Q: The target is an F-box protein interaction domain protein from Trifolieae, or possibly one domain of it.

Target sequence: MSGVFLPDELIAEVLSFLPVQSLMRLRCVCKSWKTLISDKSFVKLHLQRPSRKKHIAVIETEAGYNVVTFPLNHLLENPSVTIATNSYYRLEYKDCSRVVGSCNGLLCLLGYSYLRNHDETVFWFHIWNPATRIISKKLGTCHQPCRPGKLTFSFGYDISTRTYNAVVLCSREVKVFRFGDNIWRKIVSFTPYNLLDTLGCSYVNQGVHLSGTVNWISIYLKDVTVEKFVIISLDLATETYRKLLPPPGAVNLVSRYTEPTIAVLLDRLCFSHHFKETHFVIWQMIEFGVEQSWTQFLKISFQNLQVDNFSEYYLFPFCLSENGETLIFASYVGHKAILYNLKTNRVKKAIGSAITWCYSKDYVESLASIC

Starting minibinder, 75 residues: MRKVKRSYKGVNVLVMFDDKRRNGKPDVYTFIYYNGWQIKLFIVPLDVKEEDYEDFADMILKDAAEDLGIEYKPQ

Backbone model:
């Protein structure tokens, strides 16, 4: 007589397709479903389901630094209304200066204080799941004898230990903070290549997580051509580095007026730059770690993006919609976003005077936690 | 928005202070150029008072020059 296992496994299979909001309500209905939905195996099963809808967490500064979240499709449908409304969830945490990164539906929030007379930054993290509305206490408090502009942050997941980690680059060292055991470790194999690595990061040069690695752009030499930019890739499991060369076709395409950026768009590492001060170019690495797989993803004129003022000239790719049809550009000088439809070539603008896109991140909803 | 510019031996710094931000730390936009090339742009929300804007830009210039290996000896 076998027939008992099918109800529980069938229930888990069905529930794993539901949105997080629905699952949170179902936890309140009966104890058996509360236990099932809270189980780590179910959290993993739910996270692995395809077509999780994207959300955006923006830093909104009109009334201090707040984190506001909304569904990506609301922005795509009604950009001006979505930006202007105050009906979306708002985390009132004025110490939050930026979202360092997102991974598996968890957001790593950064807070800091700068003691200018001592040239010292004190920083800390909060791990927040916007879908479950659970936020951690202050974690990883660290003192650095530098100004905050010299710190590069990233957030990722180490598959080998099944832990979330923050990575901090400062001057000549890389440190990793493991959430869970709350221990800082110095990566002793890191060797800075030259003094330019210590100039600090651009705000879009924060590390990006992909497939158990964190990746950032480093400037190698005094001469700032594309061939002097490298991508440093840190494997979180092995704690080893490799260098990835930028796209070979980008060497003659870099503008003297802006630095290149990296991003992750639909699980592919992307490298973006200006071309002849007239176009914005995005390359994607089709197979991560294979430099020969760099392929031009987009080359679009600033005229076709309807760029009409100085602040819009400093663009970075913010995110790509889950169906791959709409690319969101943001400006890292100002408060504007450009929504570009890759199939129709139509452009919409999202203008919010209080939104700082370079401090913001996209994410998918999940039941994940650091505990 | 207040702008402060500094230069030293091919290093040029533009710092823009967005002091219209409300209830939070003002954003400080820092552009660093070397020999006509923009080599860094960063934004850091810092509580810098207007009376200190020029000293802040001098500090950024000194940092940038030293990071580039240029001995900083202003008059």
């Amino acid at each position: 007589m076998s027939g008992v296992f099918l109800p529980d496994e069938l229930i888990a299979e069905v529930l794993s397709f539901l949105p997080v909001q629905s699952l949170m309500r179902l936890r309140c209905v009966c104890k058996s479903w509360k236990t099932l939905i809270s189980d780590k195996s179910f959290v993993k099963l739910h996270l692995q389901r395809p077509s999780r809808k994207k959300h955006i967490a923006v830093i909104e500064t009109e009334a201090g630094y707040n984190v506001v979240t909304f569904p990506l499709n609301h922005l795509l449908e009604n950009p001006s209304v979505t930006i202007a409304t105050n009906s979306y969830y708002r985390l009132e945490y004025k110490d939050c200066s930026r979202v360092v990164g997102s991974c598996n539906g968890l957001l790593c929030l950064l807070g800091y204080s700068y003691l200018r007379n001592h040239d010292e930054t004190v920083f800390w993290f909060h791990i927040w799941n916007p879908a479950t509305r659970i936020i951690s206490k202050k974690l990883g408090t660290c003192h650095q004898p530098c100004r905050p502009g010299k710190l590069t942050f990233s957030f990722g997941y180490d598959i080998s230990t099944r832990t979330y980690n923050a990575v901090v680059l400062c001057s000549r060292e890389v440190k990793v903070f493991r959430f869970g055991d709350n221990i800082w470790r110095k990566i002793v194999s890191f060797t800075p290549y030259n003094l330019l690595d210590t100039l600090g990061c651009s705000y879009v040069n924060q590390g990006v997580h992909l497939s158990g690695t964190v990746n950032w752009i480093s400037i190698y030499l005094k001469d700032v051509t594309v061939e002097k930019f490298v991508i440093i890739s840190l494997d979180l499991a092995t704690e080893t580095y490799r260098k990835l060369l930028p796209p070979p076709g980008a060497v003659n395409l870099v503008s003297r007026y802006t630095e290149p950026t990296i991003a992750v768009l639909l699980d592919r590492l992307c490298f973006s730059h200006h071309f002849k001060e007239t176009h914005f170019v995005i390359w994607q690495m089709i197979e991560f770690g294979v430099e020969q797989s760099w392929t031009q993803f987009l080359k679009i004129s600033f005229q076709n993006l309807q760029v009409d003022n100085f602040s819009e000239y400093y663009l970075f790719p913010f995110c790509l919609s889950e169906n791959g049809e709409t690319l969101i550009f943001a400006s890292y000088v100002g408060h504007k976003a450009i929504l570009y439809n890759l199939k129709t070539n139509r452009v919409k603008k999202a203008i919010g005077s209080a939104i700082t896109w370079c401090y913001s991140k996209d994410y998918v909803e999940s039941l994940a936690s650091i505990c | 928005m207040r702008k402060v510019k500094r230069s030293y031996k091919g290093v040029n710094v533009l710092v823009m202070f967005d002091d219209k931000r409300r209830n939070g730390k003002p954003d400080v936009y820092t552009f660093i150029y070397y020999n006509g090339w923009q080599i860094k742009l960063f934004i850091v929300p810092l509580d810098v008072k207007e009376e200190d804007y020029e000293d802040f830009a001098d500090m950024i210039l000194k940092d940038a020059a030293e990071d580039l290996g240029i001995e900083y000896k202003p008059q």

Where does the binder sit?

A: Its strands 3 and 4 lie against an aromatic-rich surface that includes target Y112, Y203, Y332 and Y359, while its helix 1 faces the basic target residues R116, R147 and K150. All structures and binding changes here are computational predictions, not observations.

Q: Trial 1 makes D67->P in helix 1 and G69->Q in the following loop. What happens?

A: The pair is predicted to be deleterious. D67 forms a salt bridge with target K150 and a hydrogen bond with T198, while G69 has no steady contact. The variant cannot be placed reliably. Proline removes the charge and may disturb the helix, but either mutation could be responsible.

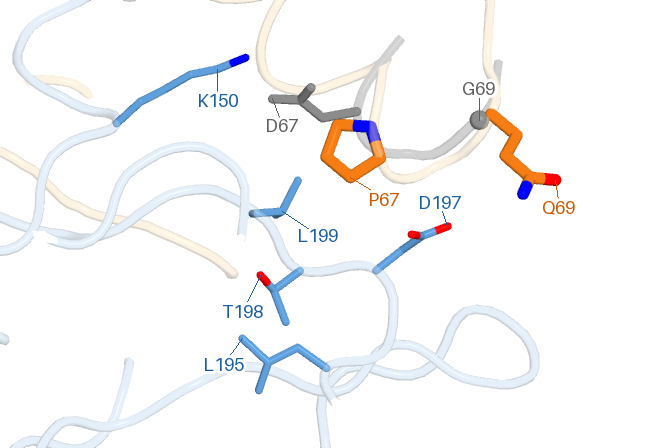
D67->P and G69->Q near target K150, T198 and L199, with old side chains gray, new ones orange and target residues blue. Only one of the repeated predictions is pictured each time, with dashes for its possible hydrogen bonds; the text follows the consensus of the predictions, so the two can differ.

Q: Trial 2 combines D27->Y in strand 3 with A64->S in helix 1.

A: The modelled interaction gets weaker. D27 hydrogen bonds to target Y359, and A64 only brushes target L199. A bulky ring may be a poor substitute for the short carboxylate, though the new binding position is uncertain and the mutations are not separated.

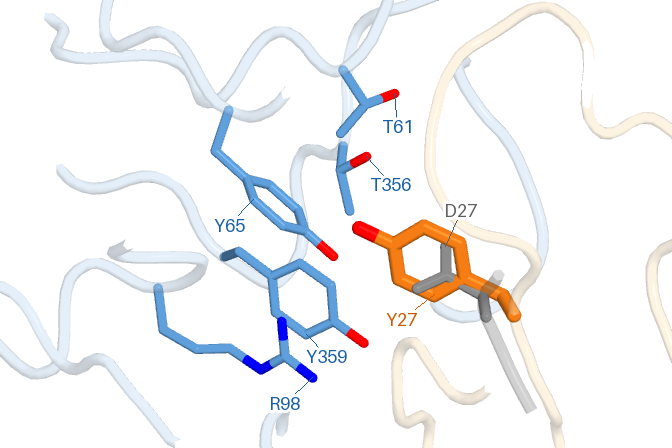
D27->Y with target Y65, R98 and Y359.

Q: What about trial 3, W37->E and I43->K, both in strand 4?

A: This is computed to be strongly unfavorable. W37 lightly touches target V224, S255 and R256, and I43 rests against target Y332 and Y359. Both hydrophobic side chains become charged, and no dependable bound structure emerges.

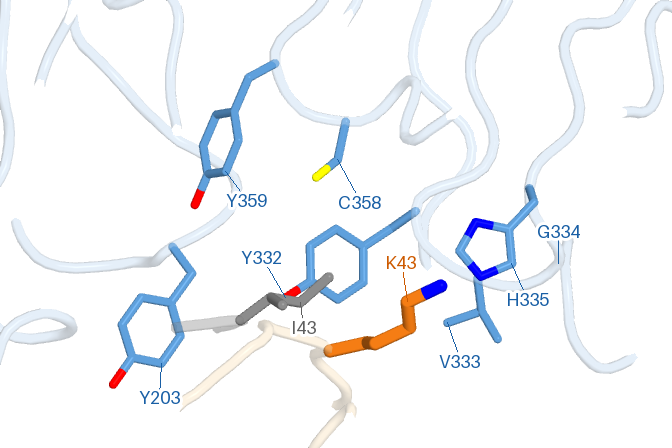
I43->K among target Y203, Y332 and Y359.

Q: Trial 4 takes W37->E alone.

A: It too is predicted to be strongly deleterious, again without a reliable placement. This mutation could thus account for the previous loss, leaving the effect of I43->K unknown. The light contacts of W37 do not explain so large a drop; perhaps its ring supports the strand's shape.

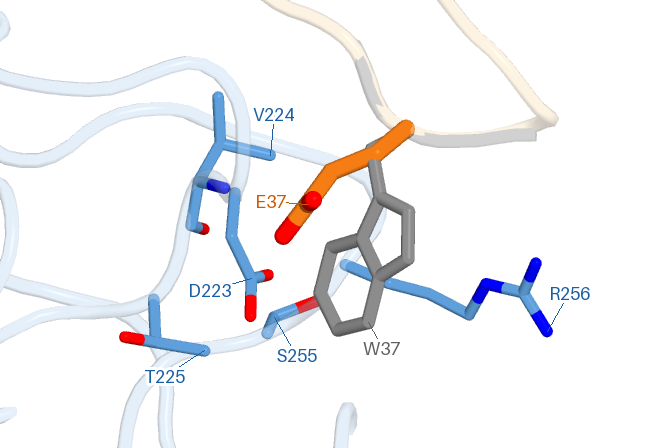
W37->E near target V224, S255 and R256, with the variant laid onto the earlier design's pose.

Q: Trial 5 has F42->Y in strand 4 and D52->T in helix 1.

A: Together they are predicted to be neutral, so the starting design stays. Tyrosine lies against target G149 as phenylalanine does. T52 gives up the salt bridge to target R116 and only grazes it. Unless the effects cancel, both the added hydroxyl and the lost charge seem tolerated.

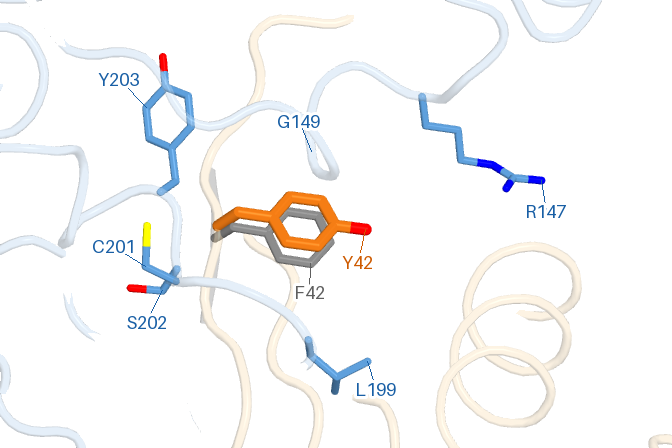
F42->Y beside target G149, C201 and S202.

Q: And trial 6, D27->G with A64->W?

A: The combination is computed to be unfavorable, with an uncertain binding position. Glycine removes the side chain that bonds to target Y359, and tryptophan may crowd the helix near target L199. Both trials replacing D27 fare worse, but both also change A64, so the cause remains open.

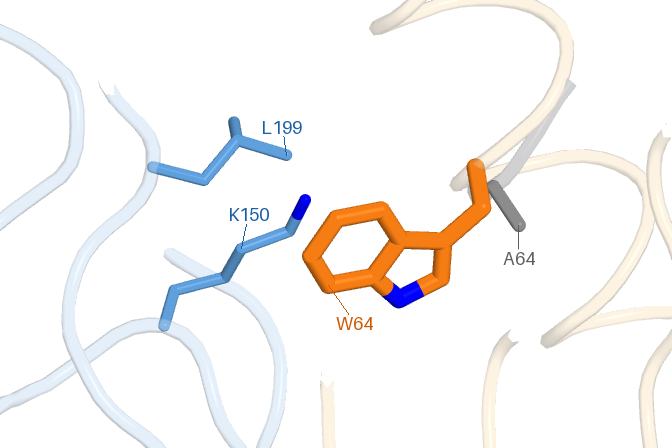
A64->W near target K150 and L199.

Q: Trial 7 reverses a charge in helix 1, K62->E.

A: The modelled interaction gets stronger, and this becomes the best design so far. K62 has no steady target contact, whereas E62 just reaches target R147. An acid plausibly suits this basic patch better than a lysine. Binder F31 also gains contact with target V333.

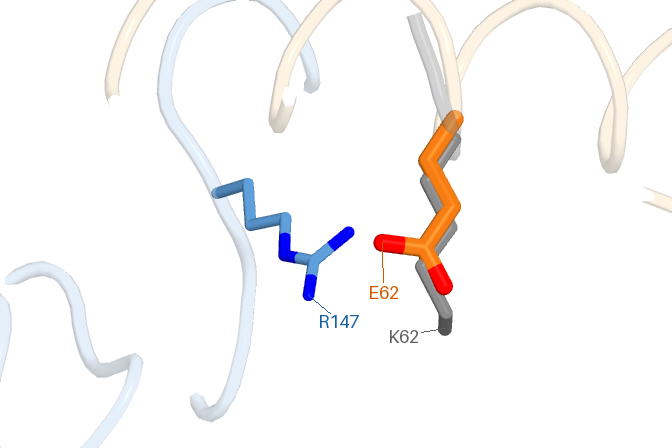
K62->E beside target R147.

Q: How does trial 8, K20->S in a binder loop, compare with that design?

A: It is predicted to be deleterious and is dropped. Neither side chain steadily touches the target, so local contacts offer no explanation. Elsewhere, binder F31 loses target V333 and binder F42 loses target P148, which suggests an indirect shift.

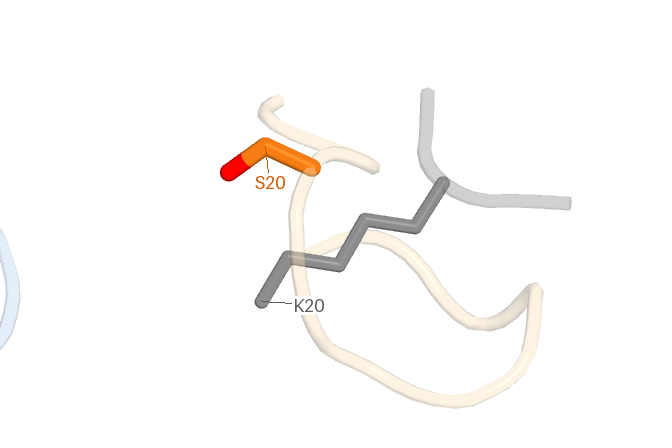
K20->S, with the old binder laid onto the new pose and no target residue close enough to draw.

Q: Trial 9 pairs Y33->W in strand 3 with L41->Q in strand 4.

A: The pair is computed to be favorable, and both carry forward. Y33 only skims target R256 and Y314, but W33 hydrogen bonds to the backbone of target Y257. Q41 keeps leucine's backbone bond to target S202 and its contacts with V204 and Y332, and adds E259, an acidic neighbor that may prefer an amide. Either mutation could supply the gain.

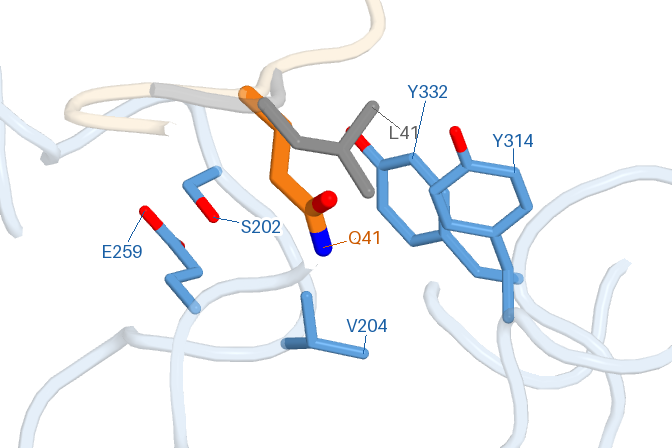
L41->Q among target S202, V204, E259 and Y332.

Q: Trial 10 is Q38->L in strand 4.

A: Here the modelled interaction gets weaker. Leucine still lies against target Y257 and T258, but the backbone-to-backbone hydrogen bond with target R256 disappears, and binder W37 shifts from R256 to V254. Glutamine may help hold the strand where the backbones can pair.

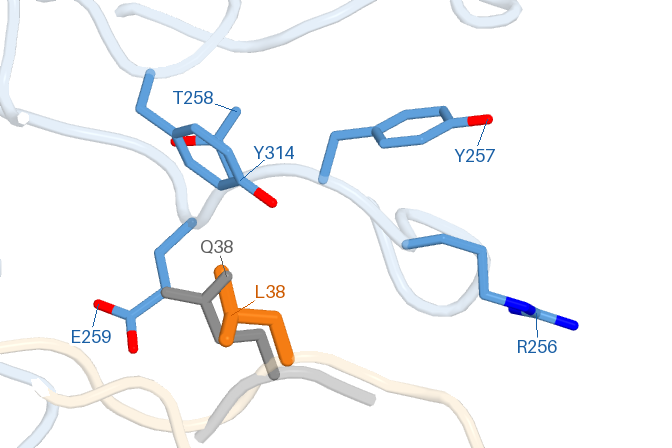
Q38->L alongside target R256, Y257 and T258.

Q: What does F42->I do in trial 11?

A: A large loss is predicted: the mutation is strongly deleterious. F42 lies on target P148 and G149, and its backbone bonds to target Y332. With isoleucine, the binder has no trustworthy placement. A flat ring probably fits over proline and glycine better than a branched side chain does.

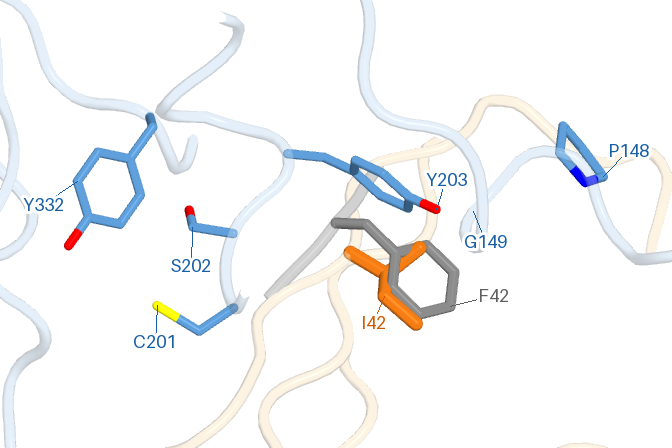
F42->I near target P148, G149 and Y332.

Q: Trial 12 brings I43->V in strand 4 and D63->S in helix 1.

A: They are predicted to be beneficial and join the best design so far. V43 keeps target Y332 and Y359, loses Y203 and C358, and adds a backbone hydrogen bond to R98. S63 trades salt bridges with target R147 and K150 for a hydrogen bond to K150. The smaller valine may let the strand settle closer, though its contribution is not isolated.

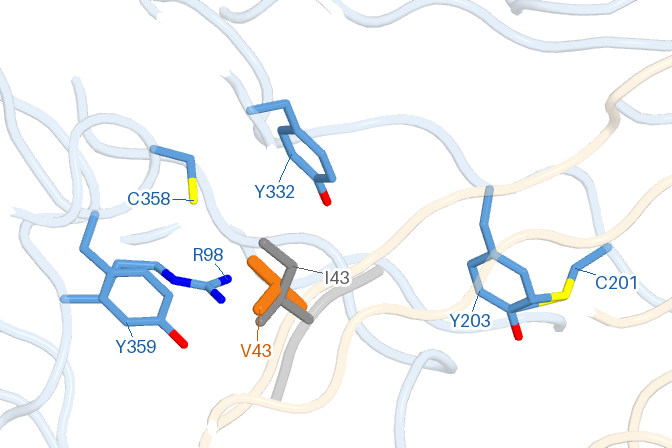
I43->V with target R98, Y332 and Y359.

Q: Trial 13 tries F42->L.

A: The modelled interaction gets much weaker. Leucine makes only glancing contact with target G149, C201 and S202, losing P148 and the backbone bond to Y332. Binder F31 and N35 also lose contacts. Taken with isoleucine and tyrosine, this suggests that the position needs an aromatic ring more than hydrophobicity alone.

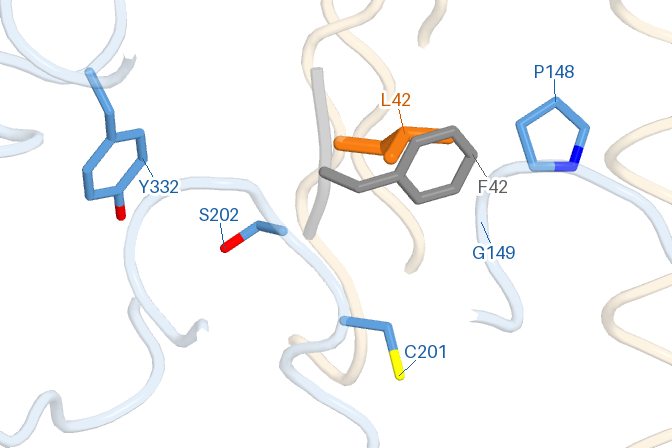
F42->L near target P148, G149, C201 and S202.

Q: Trial 14 makes K20->R in the loop and P26->I in strand 3.

A: This is computed to be favorable, and both are kept. Unlike lysine, R20 engages the target, through a salt bridge with the target's E62 and a hydrogen bond to H335. Position 26 has no steady contact before or after, yet neighboring binder K25 gains hydrogen bonds to target S113 and the Y112 backbone. Arginine's reach and a backbone freed of proline could each help.

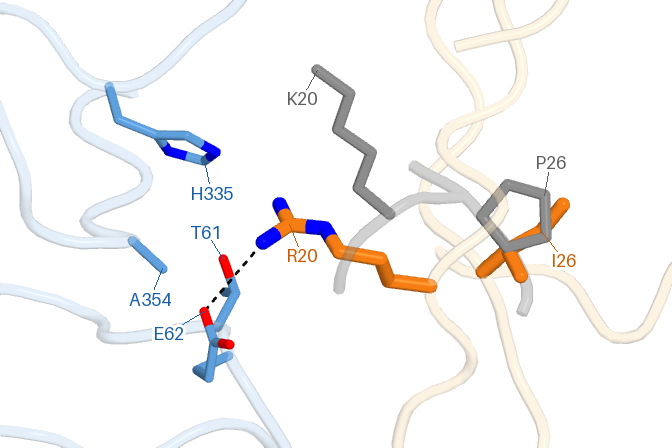
K20->R and P26->I with target T61, E62 and H335.

Q: In trial 15, strand 4 gets I39->R and P45->F.

A: These are predicted to be deleterious together. R39 exchanges isoleucine's contact with target Y203 for a hydrogen bond to the L221 backbone. P45 rests on target S97 and Y112; F45 touches S97 and Y65 and bonds to Y112 through its backbone. Binder K25, D27 and W33 each lose an interaction, so the larger side chains may displace the sheet.

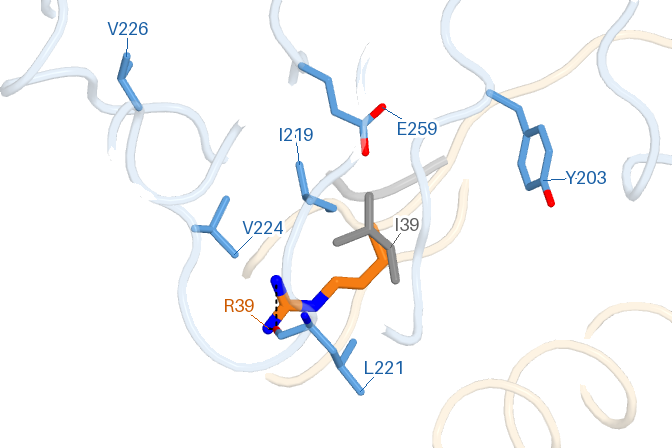
I39->R near target Y203, L221 and V224.

Q: Trial 16 combines Q41->Y and F42->V.

A: The result is computed to be strongly unfavorable. Y41 keeps target Y332 and exchanges E259 for V204 and Y314. V42 keeps target G149 but loses P148, and binder W33 loses its bond to target Y257. This fits a need for a ring at 42, although Y41 may share the blame.

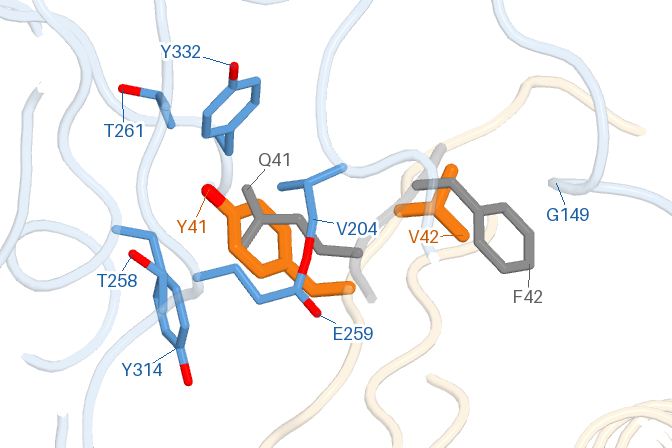
Q41->Y and F42->V with target G149, E259, Y314 and Y332.

Q: Which design is best overall?

A: The one from trial 14, carrying K20->R, P26->I, Y33->W, L41->Q, I43->V, K62->E and D63->S. Its modelled interaction is much stronger than the starting design's, and its interface is predicted with confidence.

Final sequence: MRKVKRSYKGVNVLVMFDDRRRNGKIDVYTFIWYNGWQIKQFVVPLDVKEEDYEDFADMILESAAEDLGIEYKPQ

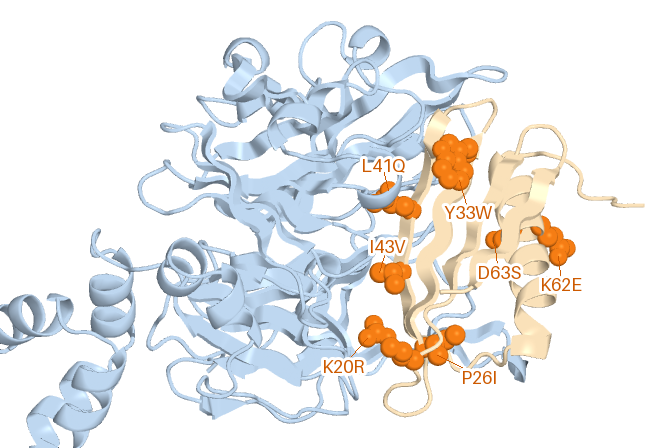
The whole final complex, target pale blue and binder pale orange, with side chains that differ from the start as orange spheres.

Q: What does this target want from a binder?

A: The predictions favor a well-seated strand 4. It has an aromatic ring at 42 over target P148 and G149, and tryptophan at 37, which in the final model nestles against target V226, F229, V251 and R256. Glutamine at 38 supports backbone pairing with R256. On helix 1, they favor acids facing the basic patch, with binder E62 meeting target R147 and probably D67 meeting K150, though the acids at 52 and 63 appear replaceable.

Paired mutations give less certain support for binder R20 near target E62, W33 bonding to Y257, Q41 beside E259 and a small hydrophobic V43 against Y359.

The predictions argue against branched aliphatic side chains at 42, glutamate at 37, leucine at 38 and serine at 20. More tentatively, they discourage proline at 67, changing 27 and 64 together, and enlarging both 39 and 45.